Mutational analysis of a nanobody against a Niveibacterium surface protein

A tryptophan, set in a strand near the C-terminus, was the most distinctive residue of the site examined here. The target was an RT0821/Lpp0805 family surface protein from Niveibacterium, possibly a single domain of it, and the binder was a nanobody (VHH) of 121 residues. All structures and binding outcomes below came from computation, and none was measured.

Target sequence: MQVRRFTYMCALGLVLGAQQAAAFNIQFASEVPSAHFSEADRATHEQMLRTLLATAPDGKRMSWDNPGTRSGGAAVARRTTAQQGKRCRDVQIKTYFRALKADNTMRACQGEDGNWTLAN

Starting nanobody: QVQLVESGGGLVQAGGSLRLSCAASGFTDDVWRMEWYRQAPGKEREGVAAINSNGHGTRYADSVKGRFTISRDNAKNTVYLQMNSLKPEDTAVYYCNVVAGPDIFPTKRYWGQGTQVTVSA

The predicted pose of the binder on its target:
């Protein structure tokens, strides 16, 4: 346990304001539409995303809709580039479940196994 | 054969403490997030606390902030909920929820069977 070098005691150098730690707050998974998808709708959504990332040209929208469950999703990939030998794409994903909606964009890169993972 | 084993529930007097545990096993995908939910009689299930895979991202329901702390032990693949200053309104069945899957796919959600917490006045 370090006492932040207070042993040097610059009496006039103390910062009196609390600097808030960069606590990253997340949303509960239950607050997003995909958390409410049936098993069948979840499988449909995953298949759409795999097909989109693997085969869709930049800017082409793919979607699915299930009126019976009031659920759906859509996605578009953009900015396909090669990064360190990997094919990488920006993907915007929209979902709904009843009145819940989400719209998220992330960058994904294709690994050697053909699977897509998040780029940082 | 995904398994979620919840423990630590029970009866406690108001002002007391409990620590819930949820041990997760049998996952072939990465575990992205572990969460605690609760459901009181006649109410809908609500989120209580969540923690992401790196342990830095957390979320608490407003009603439990400052009293409850979520933590995880990645080596044991276990999530904990330390519940302090318990109130009768915290009485509920507490459910562990695990979110797993590849980075970009919709997450698969797995639920435990729940552990009862009862807080007497």

Residues were numbered sequentially along each chain, without an antibody numbering scheme. In the starting model, the binder's R33, E35, Y37, A50, T58 and R59 engaged the target segment from F24 to E31. In CDR3, I104 lay against target M106, W116, T117 and L118, F105 met target L49, and R109 met target A29 and A35. Each design was made from, and compared with, the best design so far, termed the incumbent.

Design 1. The T107D change was predicted to hurt binding. In CDR3, T107 had only grazed target R42, and with aspartate there the complex could not be modelled with confidence. A carboxylate might have suited the arginine, but target E46 was also nearby, so repulsion was one possible explanation. The starting nanobody remained the incumbent.

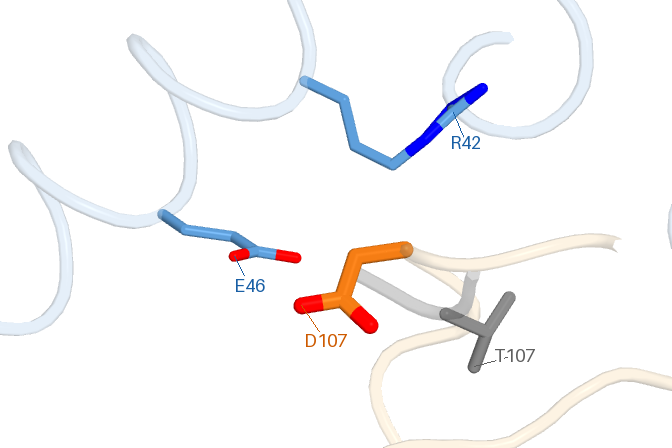
T107D near target R42 and E46, with the variant laid onto the earlier pose; old side chains are gray, new ones orange and target residues blue. These views use one predicted model apiece and draw its polar contacts as dashes; the text goes by what most predictions agree on, which may be fewer bonds.

Design 2. With G47P/S53K/P106S, binding rose according to the model. Framework P47 rested against target F28, which glycine had hardly reached, while CDR2 position 53 made no lasting contact as either residue. In CDR3, S106 formed a hydrogen bond to target E46, for which proline had no donor. Binder D103 and F105 also engaged target W116, and binder R59 gained contact with target Q27 but lost its salt bridge to target E31. Better packing and the new hydrogen bonds plausibly contributed, although no mutation could be credited alone. All three were carried forward.

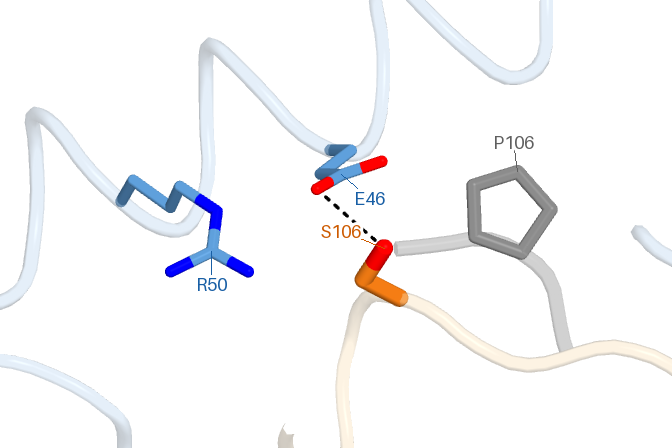
P106S beside target E46 and R50, with the old binder laid onto the new pose.

Design 3. Taken as a set, G55A/D103T/F105L appeared to disfavor binding in the model. Position 55 in CDR2 stayed clear of the target. D103 had formed a salt bridge with target R50 and a hydrogen bond to the backbone of target W116, whereas neutral T103 kept neither. The smaller L105 retained target L49 but no longer reached target L53 or W116, and the pose shifted. Loss of charge, of nonpolar surface or of both could have accounted for the decline, and the incumbent stood.

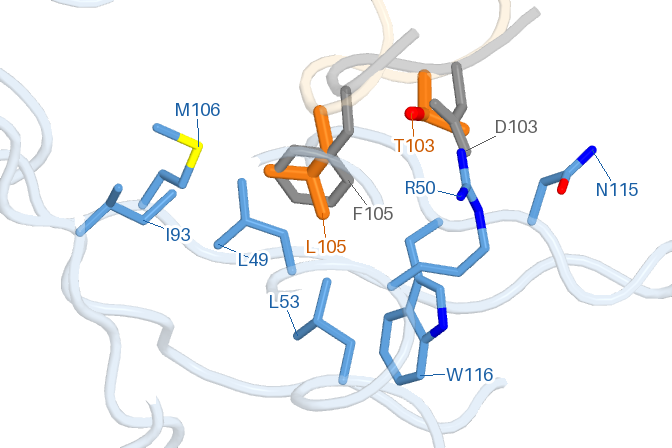
F105L and D103T with target L49, R50, L53, I93, M106, N115 and W116.

Design 4. Variant I51V had a predicted affinity similar to that of the incumbent. This CDR2 isoleucine had only brushed target I26, and valine made no persistent contact, so the missing methyl group probably mattered little. The hydrogen bond from binder S106 to target E46 also disappeared, without evident cost. The mutation was not retained.

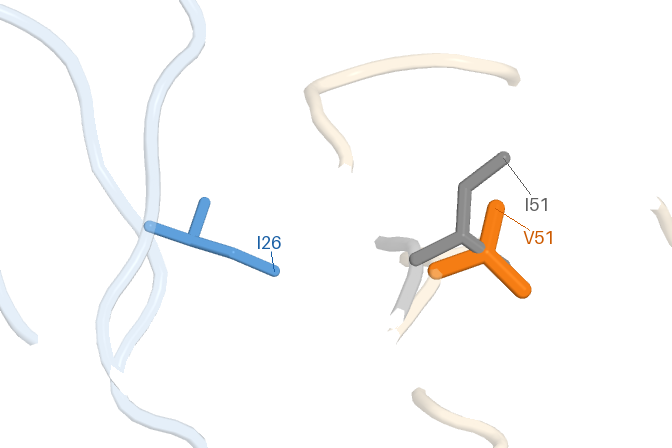
I51V next to target I26.

Design 5. I104N was likely a setback, as modelled. I104 had lain against target W116, T117 and L118 and shared a main-chain hydrogen bond with W116. Asparagine kept only the L118 contact, and neighboring binder D103 lost its own bond to the W116 backbone. A polar amide presumably suited this largely hydrophobic surface poorly and loosened the loop's hold on the strand. Isoleucine was kept.

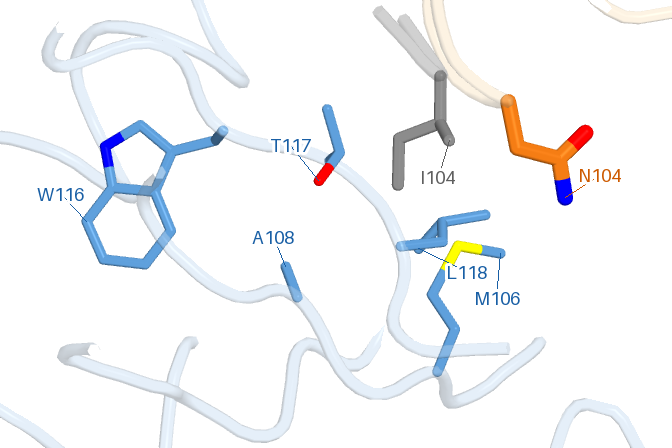
I104N facing target M106, A108, W116, T117 and L118.

Design 6. In the computational screen, A49L/F105G/S106N was predicted to weaken binding greatly. No reliable pose emerged, so only the former contacts could be interpreted. Glycine removed the F105 ring from target L49, L53 and W116, and asparagine replaced the serine bonded to target E46. Leucine added bulk at framework position 49, where alanine had scarcely met target F28. Losing the ring was a plausible cause, though not an isolated one, and the design was discarded.

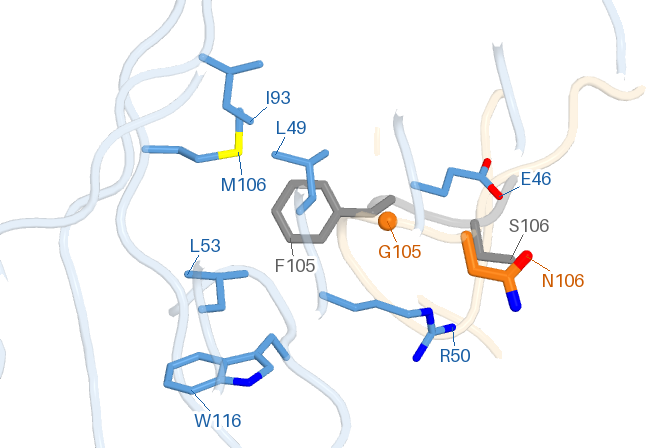
F105G and S106N with target E46, L49, R50, L53, I93, M106 and W116.

Design 7. The P47M/A50Y/N54V changes were predicted to hurt binding severely, and they too left the binder without a trustworthy placement. Framework P47 and CDR2 A50 had both lain against target F28, while binder N54 had only skimmed target L118 and A119. Two larger side chains may have crowded the space occupied by the F28 ring. The incumbent was unchanged.

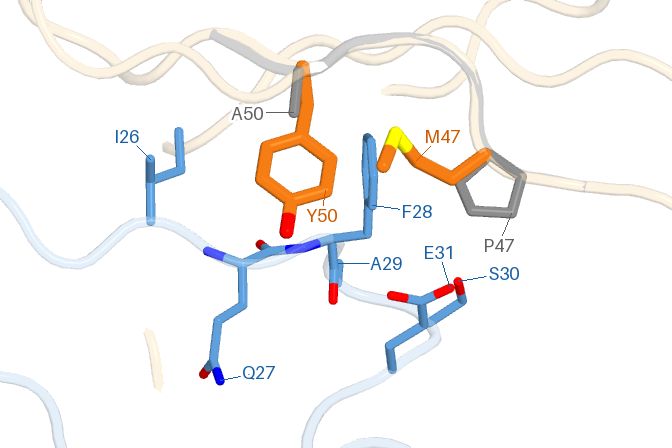
A50Y and P47M near target I26 to E31, with the variant laid onto the earlier pose.

Design 8. When P47G/N54Y/S106P was tried, modelled binding dropped. The reversions at positions 47 and 106 gave up the close contact with target F28 and the hydrogen bond to target E46. Y54 in CDR2 gained packing and a backbone hydrogen bond at target L118, but binder D103 lost its bond to target W116. The result was consistent with P47, S106 or both having helped in design 2, although the tyrosine confounded that inference. None of the mutations was kept.

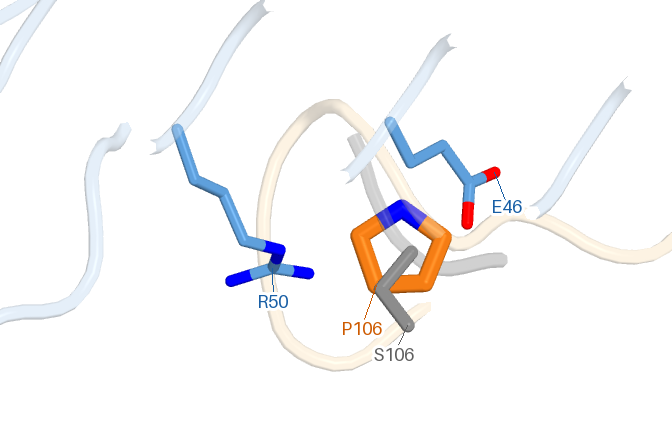
S106P beside target E46 and R50.

Design 9. Taken together, I104F/R109Q appeared to favor binding in the model. In a shifted pose, F104 kept the main-chain bond to target W116 and contacted target L53, I93, M106, A108, W116 and L118. Q109, also in CDR3, withdrew from target S30 and hardly touched target A29. Binder F105 gained target R50, and binder R59 recovered its salt bridge to target E31. The aromatic ring probably filled the hydrophobic pocket between helix and strands more fully than isoleucine, though its effect was not separated from that of Q109. This design became the incumbent.

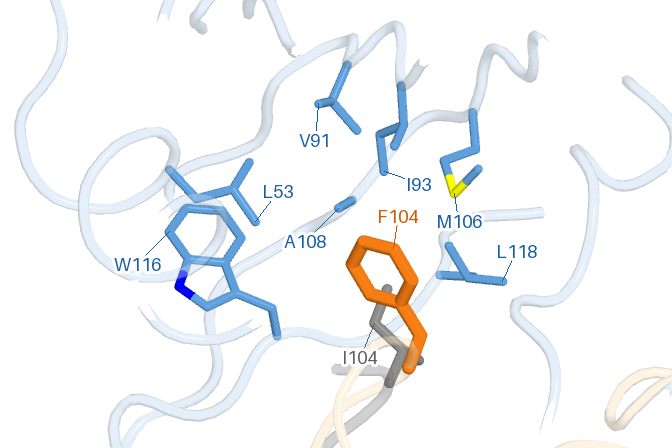
I104F among target L53, V91, I93, M106, A108, W116 and L118.

Design 10. Variant A100V had a higher predicted affinity than the incumbent and replaced it. Neither side chain at this CDR3 position made lasting contact with the target. Elsewhere, binder T107 engaged target R42 and E46 and binder F104 gained target T117, while binder D103 and F105 lost packing against target N115 and W116, respectively. The effect was presumably indirect, with the branched valine perhaps constraining the shape of the loop.

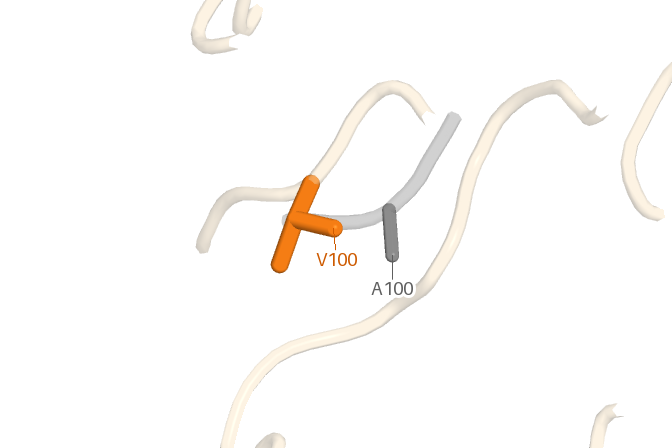
A100V, with no target residue close enough to be drawn.

Design 11. By the model's estimate, D29F was likely a major setback. This CDR1 position lay away from the target both before and after mutation. Nevertheless, the pose shifted, and binder D103 lost both its salt bridge to target R50 and its bond to the backbone of target W116. Those losses fitted the decline, but the contacts did not explain how the mutation brought them about. It was not adopted.

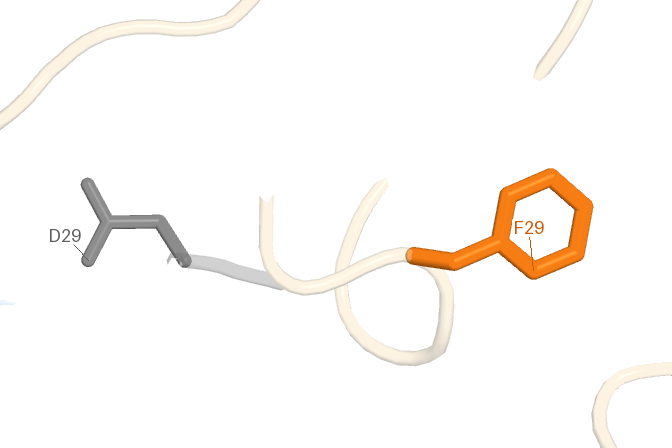
D29F, with the old binder laid onto the new pose and no target residue close enough to be drawn.

Design 12. In the screen, D29F/N52D/V99N was predicted to strengthen binding. F29 again made no contact, D52 in CDR2 touched target I26 as lightly as asparagine had, and N99 in CDR3 just reached target A29. The pose moved, and binder K53 and T58 gained hydrogen bonds to the backbone of target A119 and I26, respectively, while binder Y37 lost its bond to target S30. Since D29F alone had fared badly, one or both companion mutations apparently changed its context, perhaps by repositioning the loops. All three passed into the new incumbent.

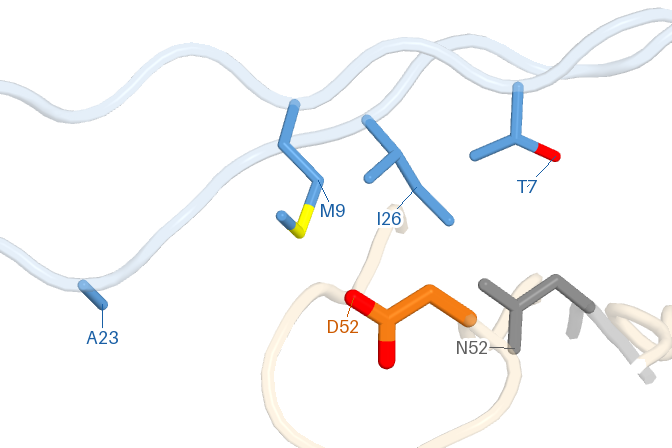
N52D with target T7, M9, A23 and I26.

Design 13. The N54Q/F104I/S106P changes were predicted to hurt binding markedly. Position 54 made no stable contact in either form. I104 kept the main-chain bond to target W116 but lost target L53, I93, M106 and A108, and P106 gave up target E46. Binder F105 also left target L53, and binder D103 lost its bond to target W116. The decline supported the value of a filled pocket and a donor at position 106, without apportioning the loss between them. The incumbent stood.

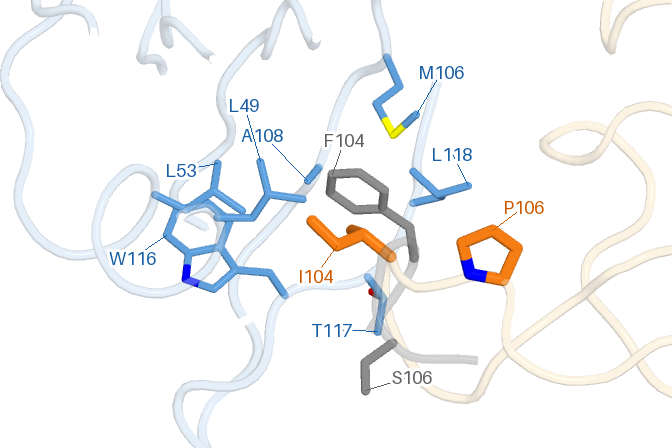
F104I and S106P with target L49, L53, M106, A108, W116, T117 and L118.

Design 14. With A50V/N99K/S106Y, computed binding fell sharply. V50 kept target F28 and added target I26, but binder T58 lost its main-chain bond to I26. K99 merely grazed target A35, Y106 lost the serine's hold on target E46, and the salt bridge from binder D103 to target R50 disappeared. The larger side chains may have displaced these polar contacts, and the design was set aside.

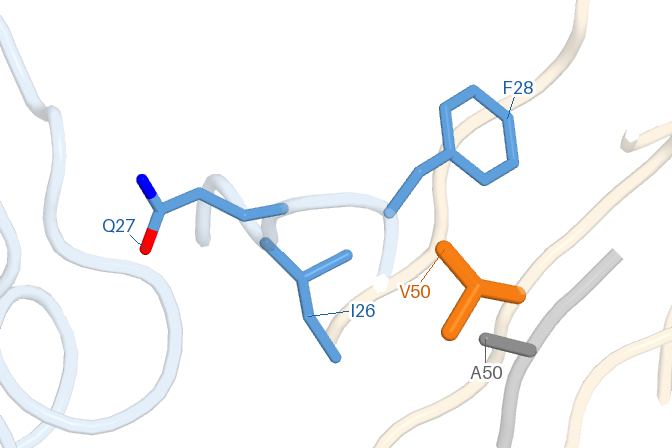
A50V against target I26, Q27 and F28.

Design 15. As a group, A49F/D52L/Q109I appeared to disfavor binding strongly, with no dependable complex predicted. Binder A49 and D52 had only lightly touched target F28 and I26, respectively, and Q109 had been out of contact, so lost contacts did not explain the outcome. As in design 6, a bulky residue at framework position 49 may have disturbed the nanobody itself. The mutations were not retained.

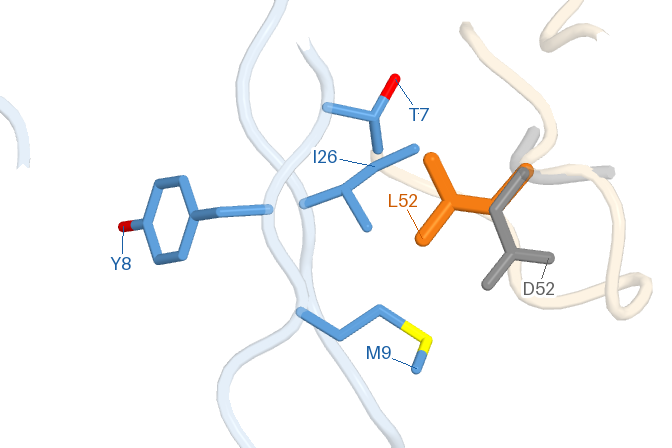
D52L near target T7, Y8, M9 and I26, with the variant laid onto the earlier pose.

The best overall was design 12, which carried D29F/G47P/N52D/S53K/V99N/A100V/I104F/P106S/R109Q. Its interface was modelled with confidence, and it was predicted to bind far better than the starting nanobody.

Final nanobody: QVQLVESGGGLVQAGGSLRLSCAASGFTFDVWRMEWYRQAPGKEREPVAAIDKNGHGTRYADSVKGRFTISRDNAKNTVYLQMNSLKPEDTAVYYCNVNVGPDFFSTKQYWGQGTQVTVSA

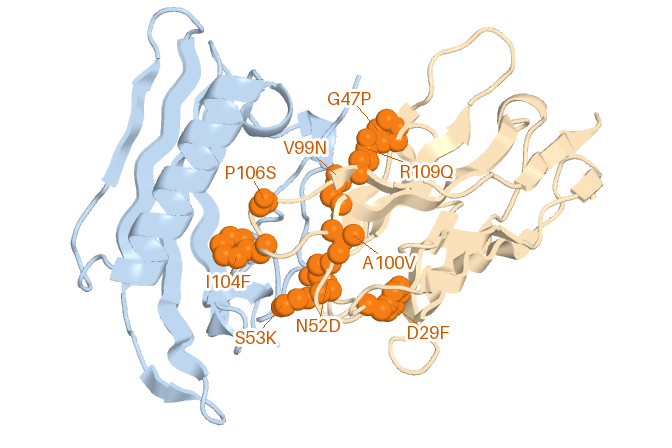
The final complex, with the target in pale blue, the binder in pale orange and the side chains that differ from the start as orange spheres.

The predictions favored a binder that held two regions of this target. At the first, they favored a large aromatic residue at binder position 104, filling the pocket of target L53, I93, M106, A108, W116 and L118 while bonding to the W116 main chain. Around it, the best design placed an acid at 103 for target R50, a phenylalanine at 105 against the target helix, and a small hydrogen-bond donor at 106 for target E46. At the second, compact binder residues P47 and A50 accommodated target F28, while binder R33, E35 and T58 bonded to the backbone of the surrounding segment. The salt bridge from binder R59 to target E31 came and went without tracking the outcome. The predictions disfavored asparagine at 104 and aspartate at 107. Less certainly, because these were tested only in combination, they disfavored added bulk at binder positions 47, 49 and 50, loss of the acid at 103, smaller side chains at 105, and proline, asparagine or tyrosine at 106.